The binder covers a broad patch of helices, strands and loops on a GNAT family acetyltransferase from Pseudovibrio, where aromatic and aliphatic side chains mingle with polar ones.

Target sequence: MFENFQLTELACKTECTALCDTILSELPGWFGPYDVYKDYLENVKTRPVFIAQAGGEKLGLMALTQTSHACVDIHLLAIRSEHHGKGIGRAFVELAKRYARDCGATYLTVKTLGPSHENAEYAKTRKFYASVGFEPLEEFIDFWGKDVPMLLQCQRIG

Starting design, a 93-residue minibinder: MSIEEIIKELEKASGSSEKVRELARKFLEKMSLEEIEELDKEVSKGFEIYLRAMFGGYPIPSPYPESMKKWNKFVWTIKDVIEEFLEKKRKKS

Computed backbone of the complex, before any changes:
């Protein structure tokens, strides 16, 4: 049986930043992980944001950005860890496809940690995006700095 | 000075790789091989914890903010100095 949750657009930007902050604030590290996610807090203010919720509980959010007339990028897709594996990510990607079609775009893209950083845990994210229709286009070895490659993944929606 | 205190002092200089390198050399010159090995372990651990936070967990998060490049340069500046001193100290033993 499919779990009951709903995807809606969240227009109030104060709520967008608060939810984004809540979901991402659990990032650990001595080396300033909070500084890294501050860009996302600002970026959700100017981008369409969608949330997943069930019974008032917020399960995750997605922020999209149109990067050209032809392309929508999944800028941020964050689902609380206790809600992984419930079909929420797949539902968000289906929403992103509809959004891209409504914008007149042909492509949907996403960026993930590239396979040149070998780790089975990070491969799960790439497998998820493959399972929902993304294909790898190119790996950029130094995109996020040394030992942090980026894999650009794309699907045609139109 | 504890390893945590050393890392915090290095973070204060993180806007300049030259200053980070200079300060790291000052700390490491006064440390034993064993202390430097422990610092190396903590820096490597912090690097992987950060990556896990940003890219671990399915399916999120996917994006890379510009701050990640600055953090990456800071970490690798420290790791380069650590490797320099590990080589130096191991050759003297």
């Amino acid at each position: 049986m499919f779990e009951n949750f709903q995807l809606t657009e969240l227009a109030c930007k104060t709520e967008c930043t608060a939810l984004c902050d809540t979901i991402l604030s659990e990032l650990p590290g001595w080396f300033g992980p909070y500084d890294v996610y501050k860009d996302y807090l600002e970026n959700v203010k100017t981008r369409p944001v969608f949330i997943a919720q069930a019974g008032g509980e917020k399960l995750g959010l997605m922020a999209l950005t149109q990067t050209s007339h032809a392309c929508v990028d999944i800028h941020l897709l964050a689902i609380r860890s206790e809600h992984h594996g419930k079909g929420i990510g797949r539902a968000f990607v289906e929403l992103a496809k509809r959004y891209a079609r409504d914008c007149g775009a042909t492509y949907l893209t996403v960026k993930t940690l590239g396979p040149s950083h070998e780790n089975a845990e990070y491969a799960k994210t790439r497998k998820f995006y493959a399972s929902v229709g993304f294909e790898p286009l190119e790996e950029f070895i130094d995109f996020w700095g040394k030992d942090v490659p980026m894999l650009l993944q794309c699907q045609r929606i139109g | 000075m504890s390893i945590e205190e050393i890392i915090k002092e290095l973070e204060k200089a993180s806007g300049s790789s030259e200053k980070v390198r200079e300060l790291a050399r000052k700390f490491l010159e006064k440390m034993s091989l064993e202390e430097i090995e422990e610092l190396d372990k903590e820096v490597s651990k912090g690097f992987e914890i950060y990556l896990r936070a940003m890219f671990g967990g399915y399916p999120i998060p996917s994006p890379y903010p510009e701050s990640m490049k600055k953090w990456n340069k800071f970490v690798w500046t420290i790791k380069d100095v650590i490797e320099e001193f590990l080589e130096k100290k191991r050759k003297k033993s």

All structures and binding outcomes here come from computation, not measurement. Each mutant is built on the best design so far, called the reference, and compared with it. Edits always refer to the binder.

Problem: Is the G46R mutant, in helix 3, predicted to bind worse than the reference?

Solution: Yes, far worse, so the edit is dropped. G46 only grazes target F31, and with arginine no reliable pose emerges. A long, charged side chain may be hard to accommodate in this design, but there are no new contacts to check.

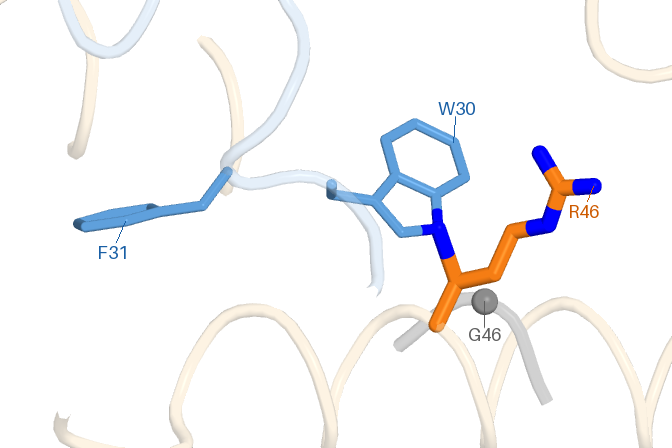
G46R beside target W30 and F31, with the old side chain gray, the new one orange and target residues blue. Each close-up shows one of several predicted models, with close polar atoms joined by dashes; a bond that most other predictions lack is treated as absent in the text.

Problem: For predicted binding, is the loop double mutant Y58P/Y64S an upgrade or a downgrade?

Solution: An upgrade, and it becomes the reference. Y58 packs on target F128 and hydrogen-bonds through its backbone to target H84; proline rests on target I79 instead. Y64 contacts target Y40 and F143, whereas serine just brushes target D39. Shedding two bulky rings may let the loops settle better, though neither edit can be credited alone.

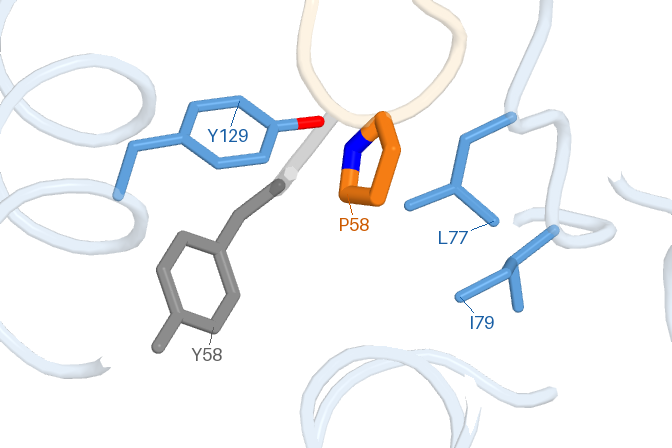
Y58P near target L77, I79 and Y129, with the old binder laid onto the new pose.

Problem: How does W76R, in helix 4, stack up against the reference on predicted binding?

Solution: Far behind it. W76 lies against target K146 and hydrogen-bonds to its backbone, while the mutant cannot be placed with confidence. Arginine plausibly suffers from losing the flat ring and bringing positive charge toward a lysine.

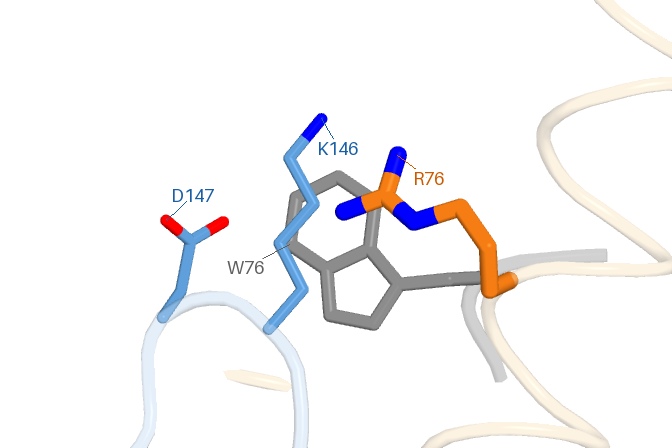
W76R beside target K146 and D147.

Problem: Going by the predictions, should E48M in helix 3 be avoided?

Solution: Yes, binding drops steeply. E48 hydrogen-bonds to target H117, N119 and Y122. Methionine has similar reach but no carboxylate to accept those bonds, which probably explains why no dependable pose remains.

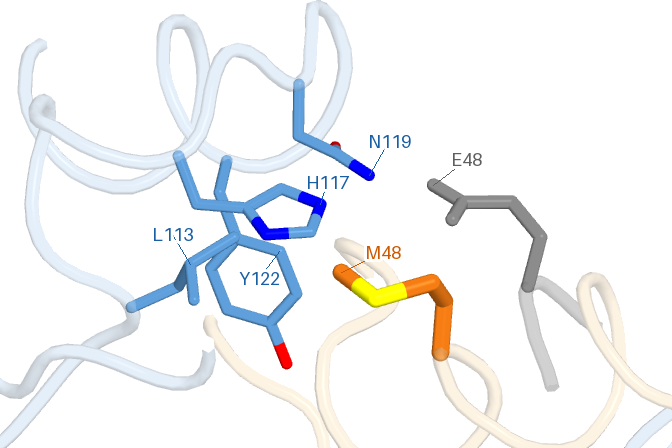
E48M among target L113, H117, N119 and Y122.

Problem: If the reference acquires P59F in strand 1, which way is binding expected to move?

Solution: Upward, and the edit is kept. Proline touches target A78, and phenylalanine extends that contact to target I79 and H84. The larger ring likely covers hydrophobic surface that proline cannot reach.

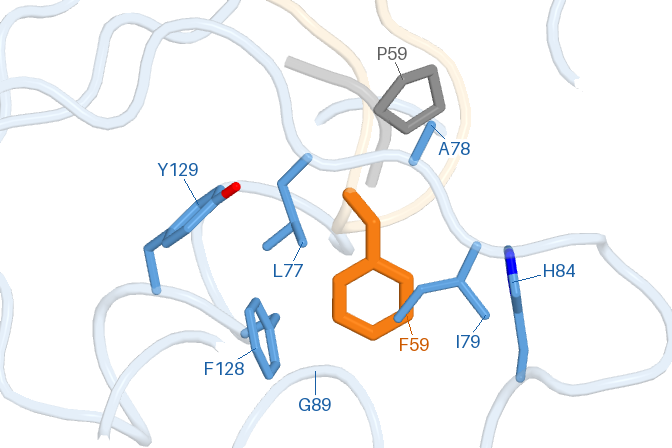
P59F among target L77, A78, I79, H84, F128 and Y129.

Problem: Is F27Y, in helix 2, predicted to bind worse than the reference?

Solution: No, they are comparable, and the reference stands. Neither ring makes lasting contact with the target, so the added hydroxyl presumably has little to influence.

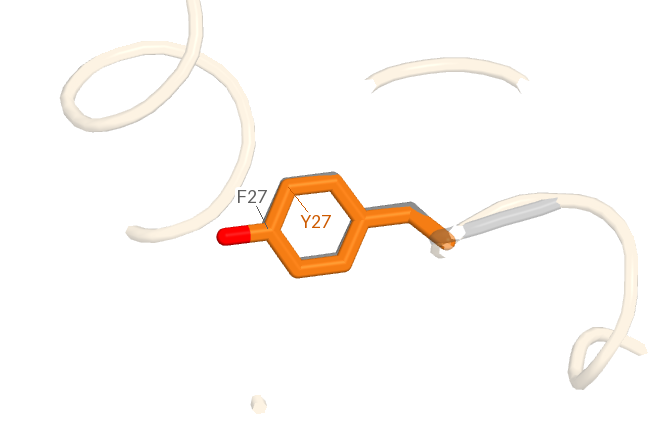
F27Y, with the old binder laid onto the new pose and no target residue near enough to draw.

Problem: Is the loop edit S62A a predicted upgrade or downgrade?

Solution: Neither; it is a sideways move and is not kept. S62 bonds to the backbone of target H75 through both its own backbone and its hydroxyl. Alanine instead makes a backbone hydrogen bond to target Y40, and binder V43 and Y50 gain contacts. These gains may offset the losses.

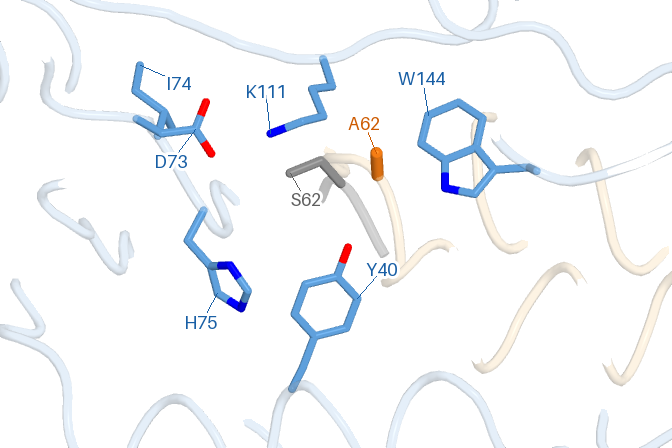
S62A near target Y40, H75, K111 and W144.

Problem: How does V75L, in helix 4, compare with the reference on modelled binding?

Solution: It falls behind. Valine packs against target F31, but leucine shifts to target W30, and binder M68 also changes partners. Both side chains are hydrophobic, so the compact shape of valine probably fits better.

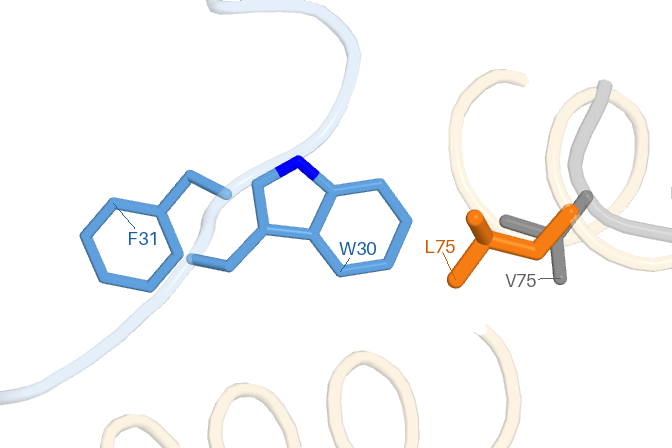
V75L beside target W30 and F31.

Problem: Do the predictions advise against combining the loop edit P63I with W76Q in helix 4?

Solution: Yes, binding drops. P63 nestles against target V36, Y40 and W144, with a backbone hydrogen bond to the last; isoleucine retains only V36. Glutamine still touches target K146, as tryptophan does, but binder S62 loses its backbone pairing with target H75. A disturbed loop is a plausible cause, although the edits cannot be separated.

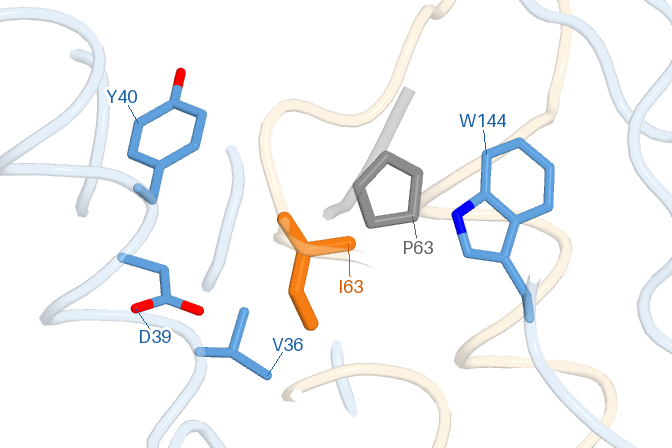
P63I among target V36, D39, Y40 and W144.

Problem: Were the reference to gain F55Y in helix 3, where would predicted binding go?

Solution: Downward. Both rings pack among target L113, Y122, W144 and V148, so the contacts do not explain the loss. Burying a hydroxyl in this largely nonpolar pocket may be costly.

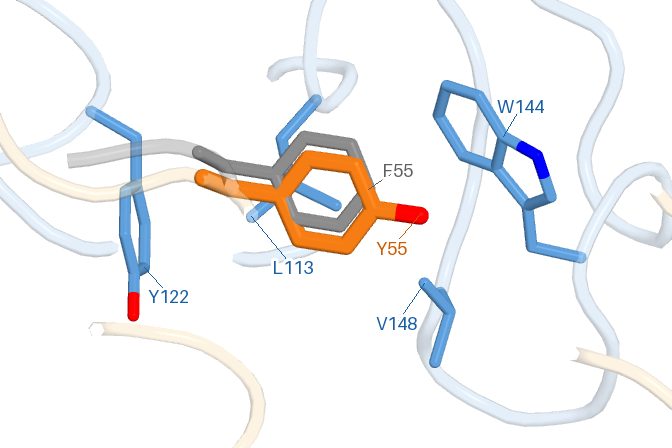
F55Y among target L113, Y122, W144 and V148.

Problem: Is F55V, at the same position, expected to bind worse than the reference?

Solution: Yes, by a wide margin. Valine touches target E121 and Y122 but loses L113, W144 and V148, and binder R52 loses its backbone hydrogen bond to target Y122. Together with F55Y, this suggests that the pocket needs a side chain both large and nonpolar.

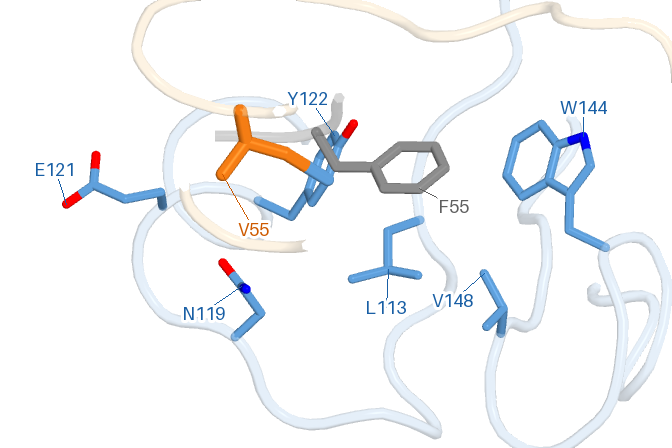
F55V near target L113, E121, Y122, W144 and V148.

Problem: For computed binding, is P61S in strand 1 an upgrade or a downgrade?

Solution: An upgrade, giving a new reference. Serine preserves proline's packing on target Y40 and adds a hydrogen bond to it. Nearby, binder F59 reaches target L24 and binder I60 reaches target T125. A small polar residue seems to suit the tyrosine while letting the strand seat more closely.

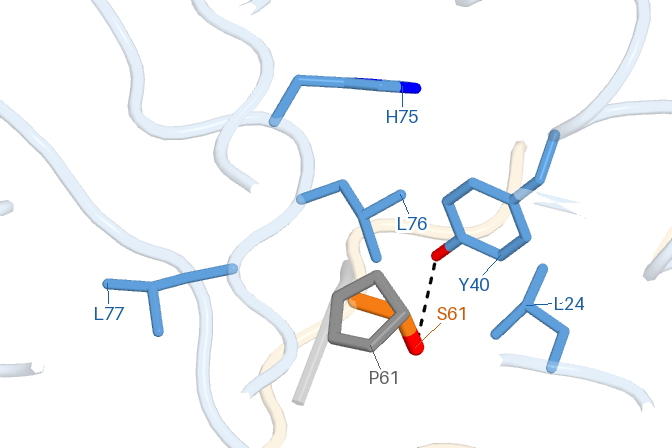
P61S near target L24, Y40, H75, L76 and L77.

Problem: How does I49K in helix 3, paired with W76R in helix 4, fare against the reference in predicted binding?

Solution: It trails. I49 packs on target P28, which lysine scarcely reaches. R76 gives up tryptophan's packing and backbone hydrogen bond at target K146, leaving two positive charges close together. That fits the earlier W76R result, though either edit could contribute here.

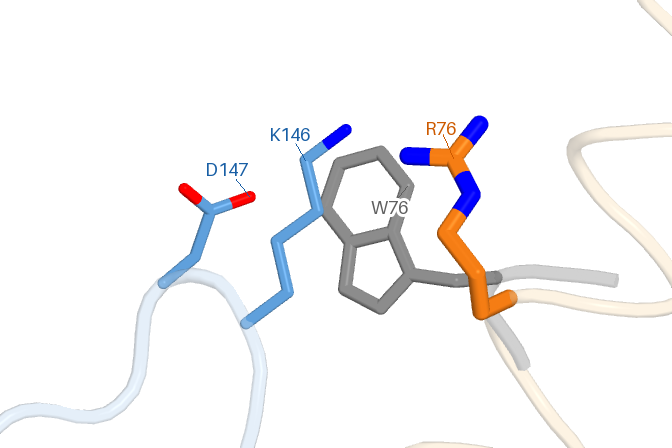
W76R next to target K146 and D147.

Problem: According to the predictions, should K70F with N72K, both in helix 4, be avoided?

Solution: Yes, binding falls sharply and no trustworthy pose is found. In the reference, K70 has no steady partner on the target, while N72 packs on target G145 and K146 and hydrogen-bonds to the K146 backbone. Replacing that asparagine with a positive charge is a reasonable suspect, but neither edit is tested alone.

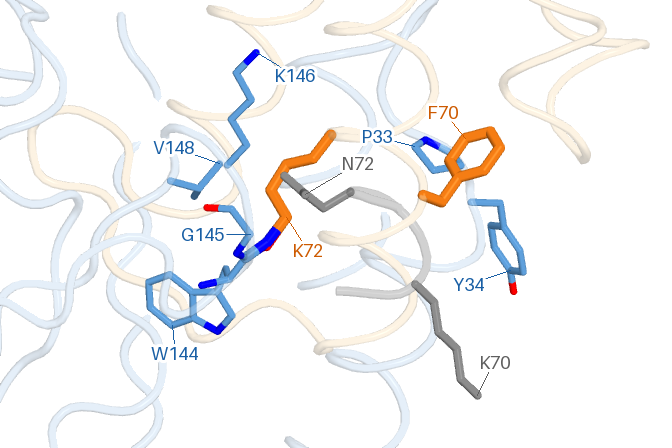
N72K and K70F near target P33, Y34, W144, G145, K146 and V148.

Problem: If the reference takes on I7V in helix 1 and F47Y in helix 3, which way does modelled binding move?

Solution: It stays about flat, so neither edit is kept. V7 holds isoleucine's contact with target W30 and adds F31. Y47 trades phenylalanine's packing on target D147 and V148 for a hydrogen bond to D147. With other contacts reshuffled too, gains and losses may cancel.

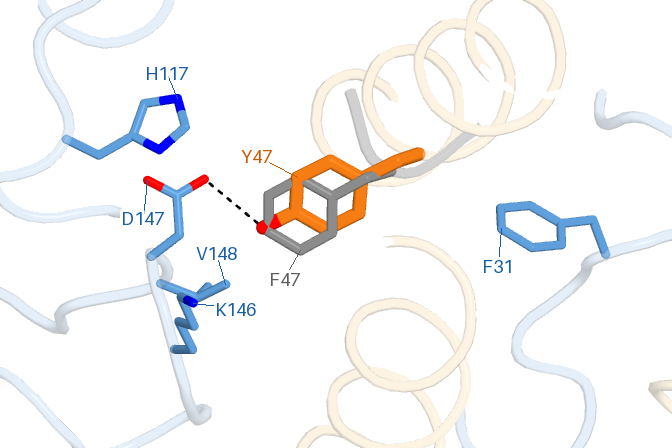
F47Y near target F31, H117, K146, D147 and V148.

Problem: Is G46R in helix 3, made on the present reference, predicted to bind worse?

Solution: No, it is better, and it is kept. Glycine hardly touches target W30, whereas arginine packs on target F31, perhaps using its long aliphatic stem. Binder E11 also gains packing on F31 and a hydrogen bond to the backbone of target G32. The same edit fares far worse in the starting design, so the intervening edits at 58, 59, 61 and 64 may have shifted the pose enough to admit it.

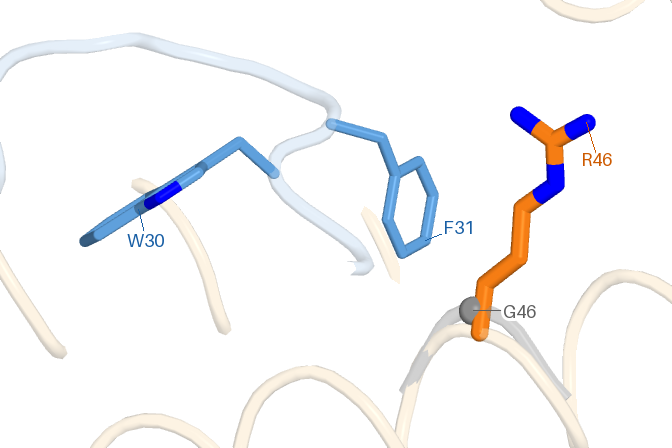
G46R beside target W30 and F31.

The best design overall carries G46R, Y58P, P59F, P61S and Y64S. It has a confidently modelled interface and is predicted to bind far better than the start.

Final sequence: MSIEEIIKELEKASGSSEKVRELARKFLEKMSLEEIEELDKEVSKRFEIYLRAMFGGPFISSPSPESMKKWNKFVWTIKDVIEEFLEKKRKKS

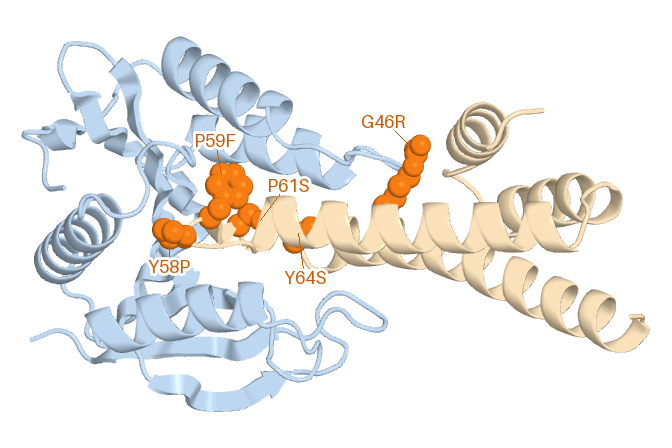
The final complex, with the target pale blue, the binder pale orange and side chains that differ from the start as orange spheres.

For this target, the predictions favor phenylalanine at binder 55, among target L113, Y122 and W144, and glutamate at 48, bonding to target H117, N119 and Y122. They favor an aromatic ring at 59 against target A78 and a small hydroxyl side chain at 61 for target Y40, alongside the P58/S64 pair. Target F31 suits a compact valine at 75, and arginine at 46 only in the remodelled binder. W76 and N72 hold the backbone of target K146, and P63 and I49 seem worth retaining, although only W76 among these four is edited alone.

The predictions argue against shrinking the side chain at 55 or adding a hydroxyl to it, removing the carboxylate at 48, lengthening 75, and placing positive charge beside target K146.